Minibinder variants against a Bacteroidota DNA alkylation repair protein

The target is a DNA alkylation repair protein from Bacteroidota.

Target sequence: MVKMNITKIKEEILIFCSQNRNEKNIIKYSRYFKGGLIGYGLDSGLIEMKSKEIIADHKLDIHNAYSLCKLLIPEREYELPSFALLILNEYTREFTKETFTELNDWFSLGINNWAHTDGLVMYFFPELWKKEIIKLEDLSKWRTSKNKFQRRCVPVAMIKYLKHSNDFNKLFDFIDCMMMDPEREVHQGLGWFLRECWKKDRNQTEAFLLKWKNDCARLIIQYATEKMSKEERLSFRREK

Starting binder: MTFLERLLDMYEDQLRSIVSAIRMADEDDVPEDEVKRLKEEAEGLISFIEAYNPASNLREIGEDVLS

Every structure and binding outcome described here is a computational prediction, not a measurement.

1. The first variant has valine in place of Ile18, a residue on the binder's first helix that only grazes target Gln188 and Tyr223. Predicted binding is essentially unchanged, so the starting binder remains the working design. Valine still brushes Tyr223, and the missing carbon probably contributed little.

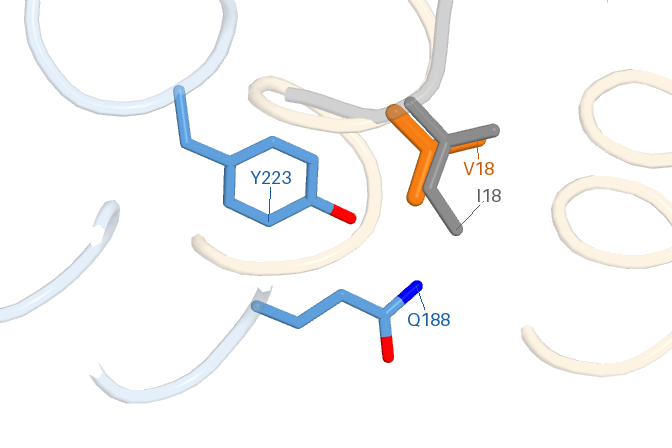
Valine in place of binder Ile18 near target Gln188 and Tyr223, with the old side chain gray, the new one orange and target residues blue. Dashes in these pictures mark polar contacts in a single prediction; the description keeps to bonds found in a majority of the models.

2. A turn further along, threonine goes in place of Ala21, which rests against target Gln222. Predicted binding stays level, and alanine is kept. Threonine reaches no new partner, while binder Asp28 trades target Arg218 and Gln222 for a salt bridge to Arg233. Contacts seem to be rearranged without any net gain.

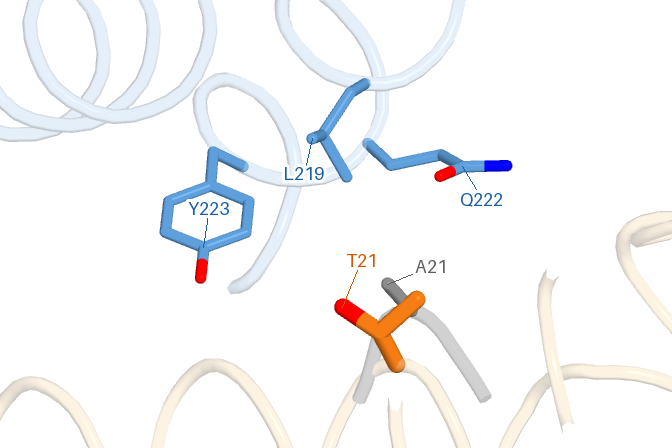
Threonine in place of binder Ala21, with target Leu219, Gln222 and Tyr223.

3. Next is tryptophan in place of Phe3, which lies against target Leu86 and Tyr123 at the start of the first helix. This is neither a better nor a poorer predicted binder, and it is set aside. The indole holds both partners and adds target Ser44, suggesting that extra aromatic surface fits here but earns little.

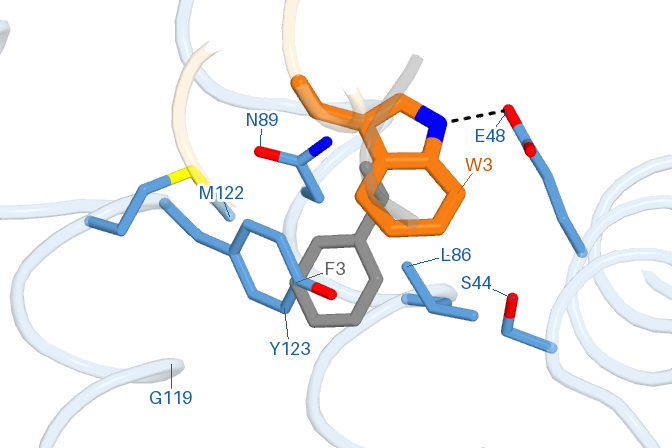
Tryptophan in place of binder Phe3, among target residues including Ser44, Leu86 and Tyr123.

4. This variant has asparagine in place of Asp13 and tyrosine in place of Leu45. Asp13, on the first helix, hydrogen-bonds to target Trp192 and pairs with Arg195, but sits near the like charge of Glu196; Leu45, on the second, touches target Trp114. Predicted binding hardly moves, and neither mutation is retained. Asn13 only skims Trp192 and Arg195, while Tyr45 stays on Trp114. Removing the charge may give up about as much attraction as repulsion.

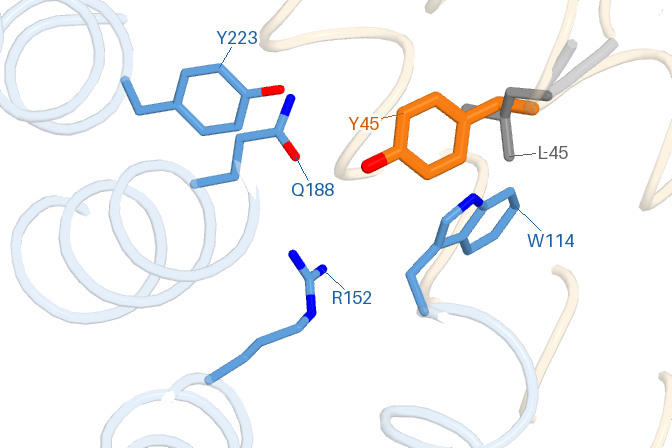
Tyrosine in place of binder Leu45, with target Trp114, Arg152, Gln188 and Tyr223.

5. Tyrosine in place of Leu45, the neighbor of target Trp114, now comes alone. Predicted binding is again unchanged, and leucine stays. The tyrosine meets Trp114, as does binder Phe48, so either an aliphatic or an aromatic group seems able to cover this indole. The result also implies that Asn13 was roughly neutral.

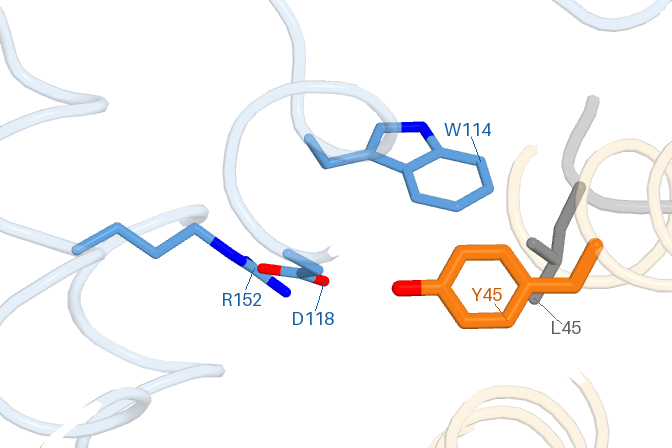
Tyrosine in place of binder Leu45, with target Trp114, Asp118 and Arg152.

6. Here leucine stands in place of Ala21, whose methyl group sits by target Gln222. The variant is a far better predicted binder and becomes the working design. Leu21 spans target Gln222, Tyr223 and Glu226. Nearby, binder Met24 shifts onto target Glu226 and binder Glu27 gains a salt bridge to target Arg233, although binder Asp13 loses its bridge to target Arg195. Leucine probably fills space along this target helix that alanine and threonine are too short to reach.

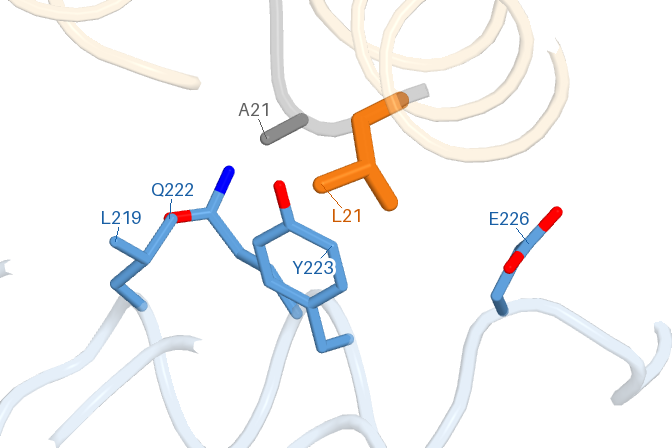
Leucine in place of binder Ala21, with target Leu219, Gln222, Tyr223 and Glu226.

7. Alanine in place of Phe3 is combined with threonine in place of Met24, toward opposite ends of the first helix. Phe3 contacts target Leu86 and Tyr123, and Met24 contacts target Glu226 and Arg233. Predicted binding holds steady, and the pair is not adopted. Of those partners, Ala3 keeps only Tyr123 and Thr24 only Arg233. Neither large side chain looks essential, though opposing effects could be cancelling.

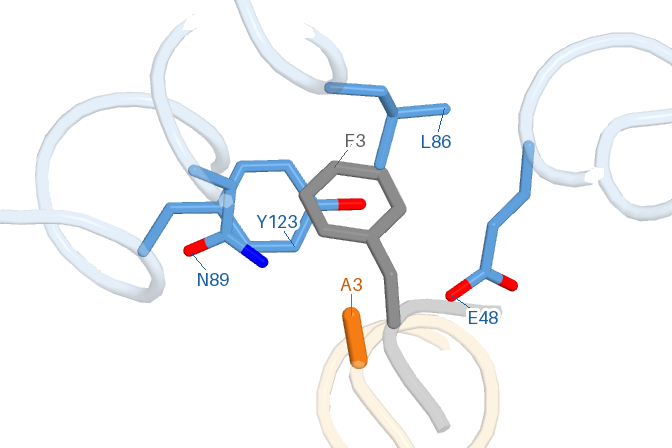
Alanine in place of binder Phe3, with target Glu48, Leu86, Asn89 and Tyr123.

8. On the second helix, leucine goes in place of Glu34, which forms a salt bridge with target Arg184. Predicted binding is sharply reduced, so glutamate stays. Leu34 finds target Leu219 and Gln222, but the bridge is gone, and distant contacts such as binder Phe48 with target Tyr78 disappear too. Binder Arg37 also lies close to Arg184, so the carboxylate may both hold the helix in position and offset that repulsion, which leucine cannot do.

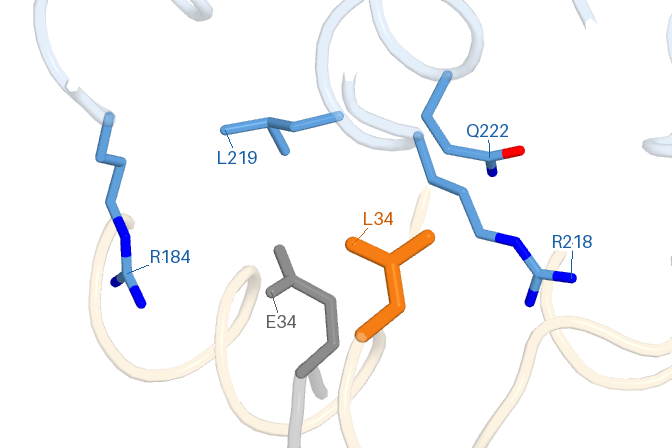
Leucine in place of binder Glu34, with target Arg184, Arg218, Leu219 and Gln222.

9. Alanine in place of Phe3 returns, now with serine in place of Leu4. Phe3 lies against target Leu86 and Tyr123, and Leu4 against target Ser44. Predicted binding is improved, and both mutations enter the working design. Ser4 hydrogen-bonds to the backbone of Ser44 and to target Glu48, which also engages the binder backbone at positions 3 and 4. Binder Leu7 settles onto target Met122 and Tyr123. Smaller residues plausibly let the free amide groups at the helix start approach the carboxylate. Variant 7 hints that Ala3 is not sufficient, but neither mutation is tested alone.

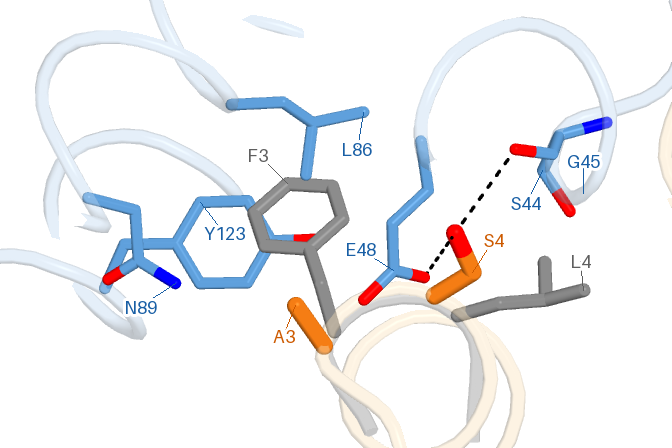
Alanine and serine in place of binder Phe3 and Leu4, with target residues including Ser44, Glu48 and Tyr123.

10. Phenylalanine in place of Tyr11 removes a hydroxyl from a first-helix residue that touches target Trp114 and Ala115 and hydrogen-bonds to the Ala115 backbone. The result is a comparable predicted binder, and tyrosine remains. The ring keeps both contacts without the hydrogen bond, which may be worth little more than the bond to water it replaces.

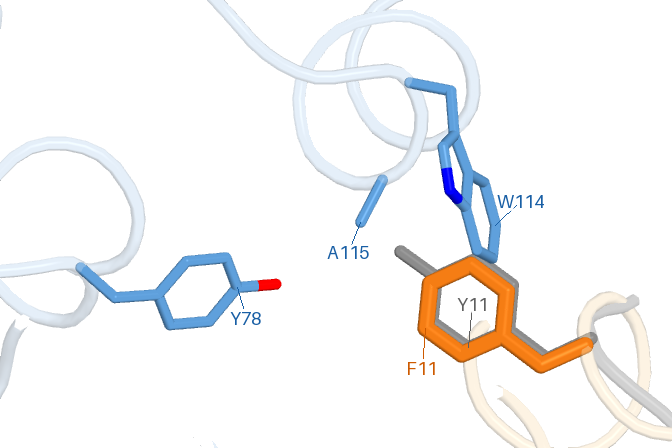
Phenylalanine in place of binder Tyr11, with target Tyr78, Trp114 and Ala115.

11. Histidine goes in place of both Thr2 and Leu21. Thr2, just ahead of the first helix, brushes target Glu48, while Leu21 covers target Gln222, Tyr223 and Glu226. With predicted binding about the same, the working design stands. His2 stays peripheral; His21 keeps leucine's partners and adds a hydrogen bond to Glu226. Although the mutations come together, this suggests that reach matters more at position 21 than strict hydrophobicity.

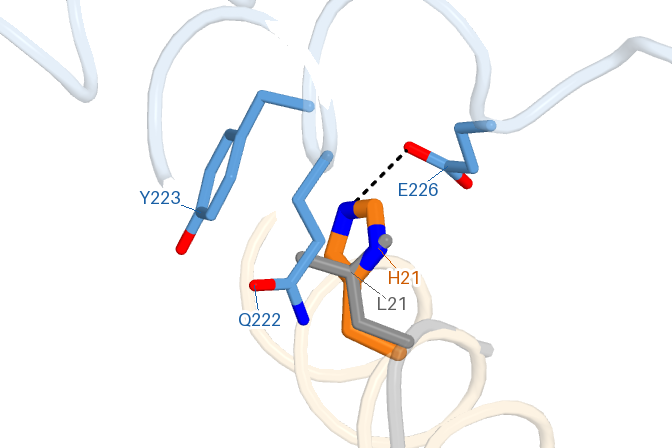
Histidine in place of binder Leu21, with target Gln222, Tyr223 and Glu226.

12. The next mutation is aspartate in place of Ser47, a second-helix residue touching target Tyr32. It leaves predicted binding unchanged and is dropped. Asp47 leans on target Lys28 and forms a salt bridge with Arg31. The charge suits this basic patch, but the cost of shedding water may cancel the attraction.

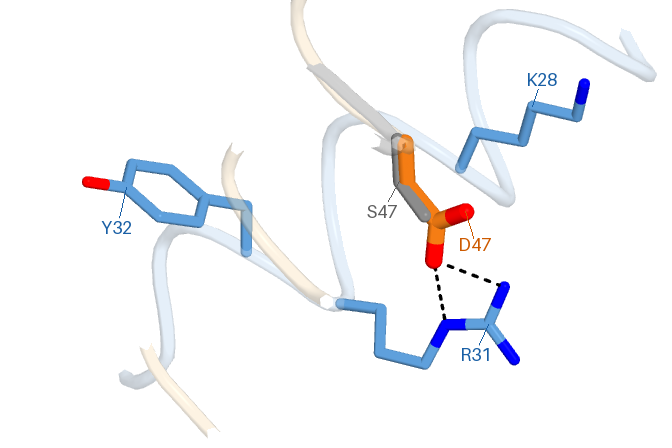
Aspartate in place of binder Ser47, with target Lys28, Arg31 and Tyr32.

13. Asparagine in place of Ser17 comes with aspartate in place of Glu50. Ser17, on the first helix, hydrogen-bonds to target Arg195 and Glu226; Glu50, on the second, just reaches target Lys28. Predicted binding shows no real change, and neither is kept. Asn17 bonds only to Arg195, while Asp50 forms a salt bridge with Lys28, so a loss and a gain may balance.

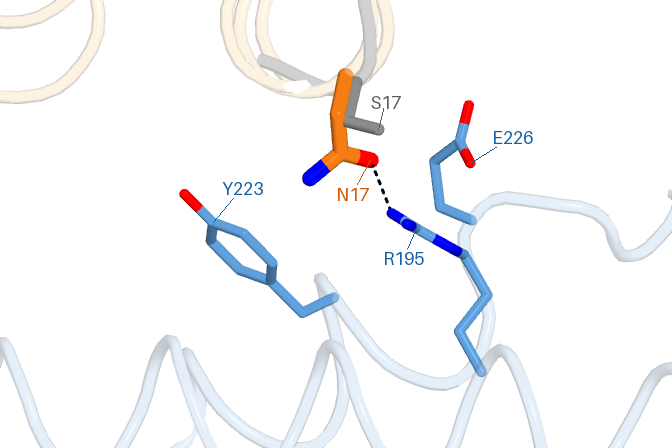
Asparagine in place of binder Ser17, with target Arg195, Tyr223 and Glu226.

14. This variant puts phenylalanine in place of Ala3 and aspartate in place of Glu34. The Ala3 backbone hydrogen-bonds to target Glu48 and Tyr123, and Glu34 pairs with target Arg184. It is a poorer predicted binder and is discarded. Phe3 contacts target Asn89 and Tyr123 without those backbone bonds, and Asp34 loses Arg184, merely grazing target Arg218. Aspartate may be too short for the bridge, which would agree with variant 8, but either mutation could be responsible.

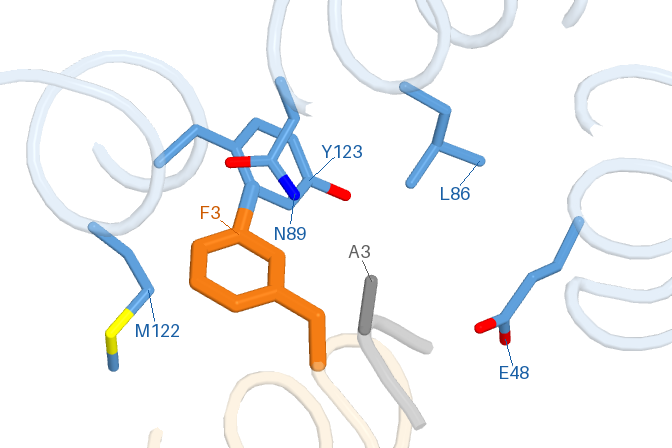
Phenylalanine in place of binder Ala3, with target residues including Glu48, Asn89 and Tyr123.

15. On the first helix, valine goes in place of Leu7 and isoleucine in place of Tyr11. Leu7 sits against target Met122 and Tyr123, and Tyr11 against target Trp114 and Ala115. Predicted binding is much as before, and the working design is retained. Val7 keeps only Tyr123 and Ile11 only Trp114, while binder Ser47 and Pro54 pick up target Arg31 and Asp43, respectively. The contacts do not clearly explain why these losses are tolerated.

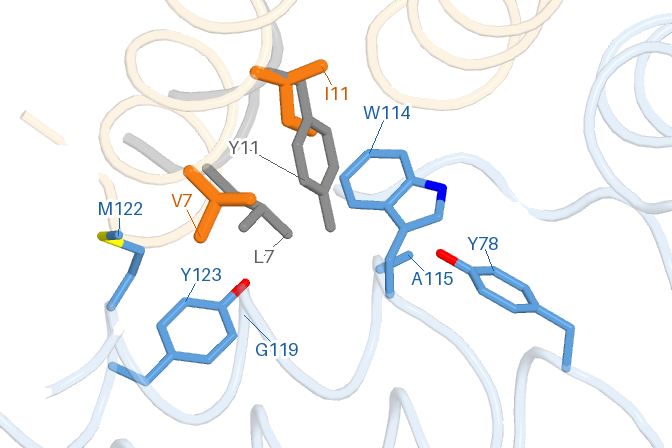
Valine and isoleucine in place of binder Leu7 and Tyr11, with target residues including Trp114, Ala115, Met122 and Tyr123.

16. Proline goes in place of Leu58, a third-helix residue with no persistent target contact. Predicted binding is improved, and the mutation joins the working design. Pro58 does not engage the target either, but binder Leu7 gains target Gly119, binder Ser47 meets target Arg31, and binder Glu50 pairs with target Lys28. Similar gains near Lys28 and Arg31 accompanied no benefit in variant 13, so the contacts offer no firm explanation. Proline may act indirectly, by restricting the binder's backbone.

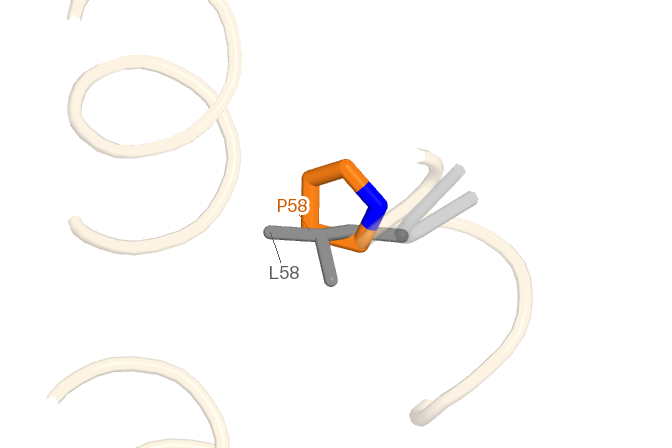
Proline in place of binder Leu58, with no target residue near enough to draw.

17. Leucine goes in place of Tyr52, which ends the second helix, lying against target Ser44 and bonding to it through the binder backbone. Predicted binding is unchanged, and tyrosine stays. Leu52 preserves those hydrogen bonds and rests on target Tyr29. The main chain probably does much of the work here.

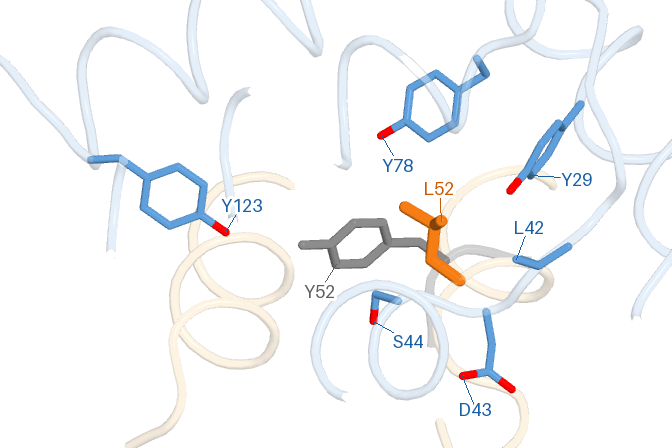
Leucine in place of binder Tyr52, with target residues including Tyr29, Asp43, Ser44 and Tyr78.

The best design overall is variant 16, which carries Ala3, Ser4, Leu21 and Pro58 and is a far better predicted binder than the start, with a confidently modelled interface.

Final binder: MTASERLLDMYEDQLRSIVSLIRMADEDDVPEDEVKRLKEEAEGLISFIEAYNPASNPREIGEDVLS

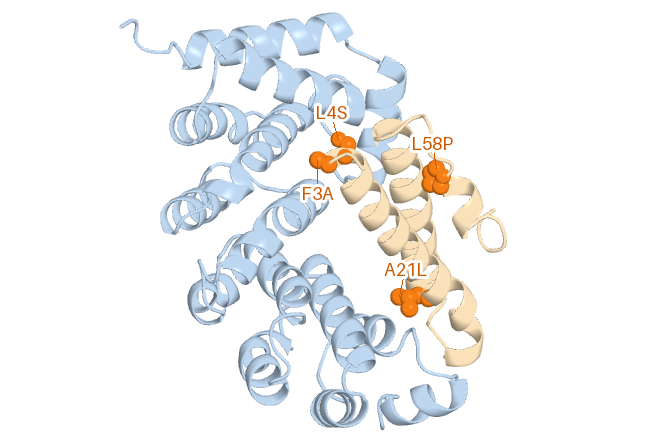
The final complex, with the target pale blue, the binder pale orange and side chains that differ from the start as orange spheres.

The predictions most clearly favor two features of the binder. One is a side chain at position 21 long enough to span target Gln222, Tyr223 and Glu226: leucine serves, and histidine appears to as well. The other is glutamate at position 34, which joins binder Glu41 in pairing with target Arg184. They also favor alanine and serine together at positions 3 and 4, where the helix start hydrogen-bonds to target Ser44 and Glu48, and proline at position 58, away from the interface.

Between these sites, binder Leu7, Met10, Tyr11, Leu45 and Phe48 cover the target surface around Trp114, Ala115, Met122 and Tyr123. Positions 7, 11 and 45 accept other hydrophobic or aromatic side chains, while 10 and 48 are untested. For predicted binding, the things to avoid are a short residue at 21, loss of the salt bridge from 34, and probably bulky residues at 3 and 4. Extra salt bridges to target Lys28 or Arg31 are tolerated, but show no predicted advantage of their own.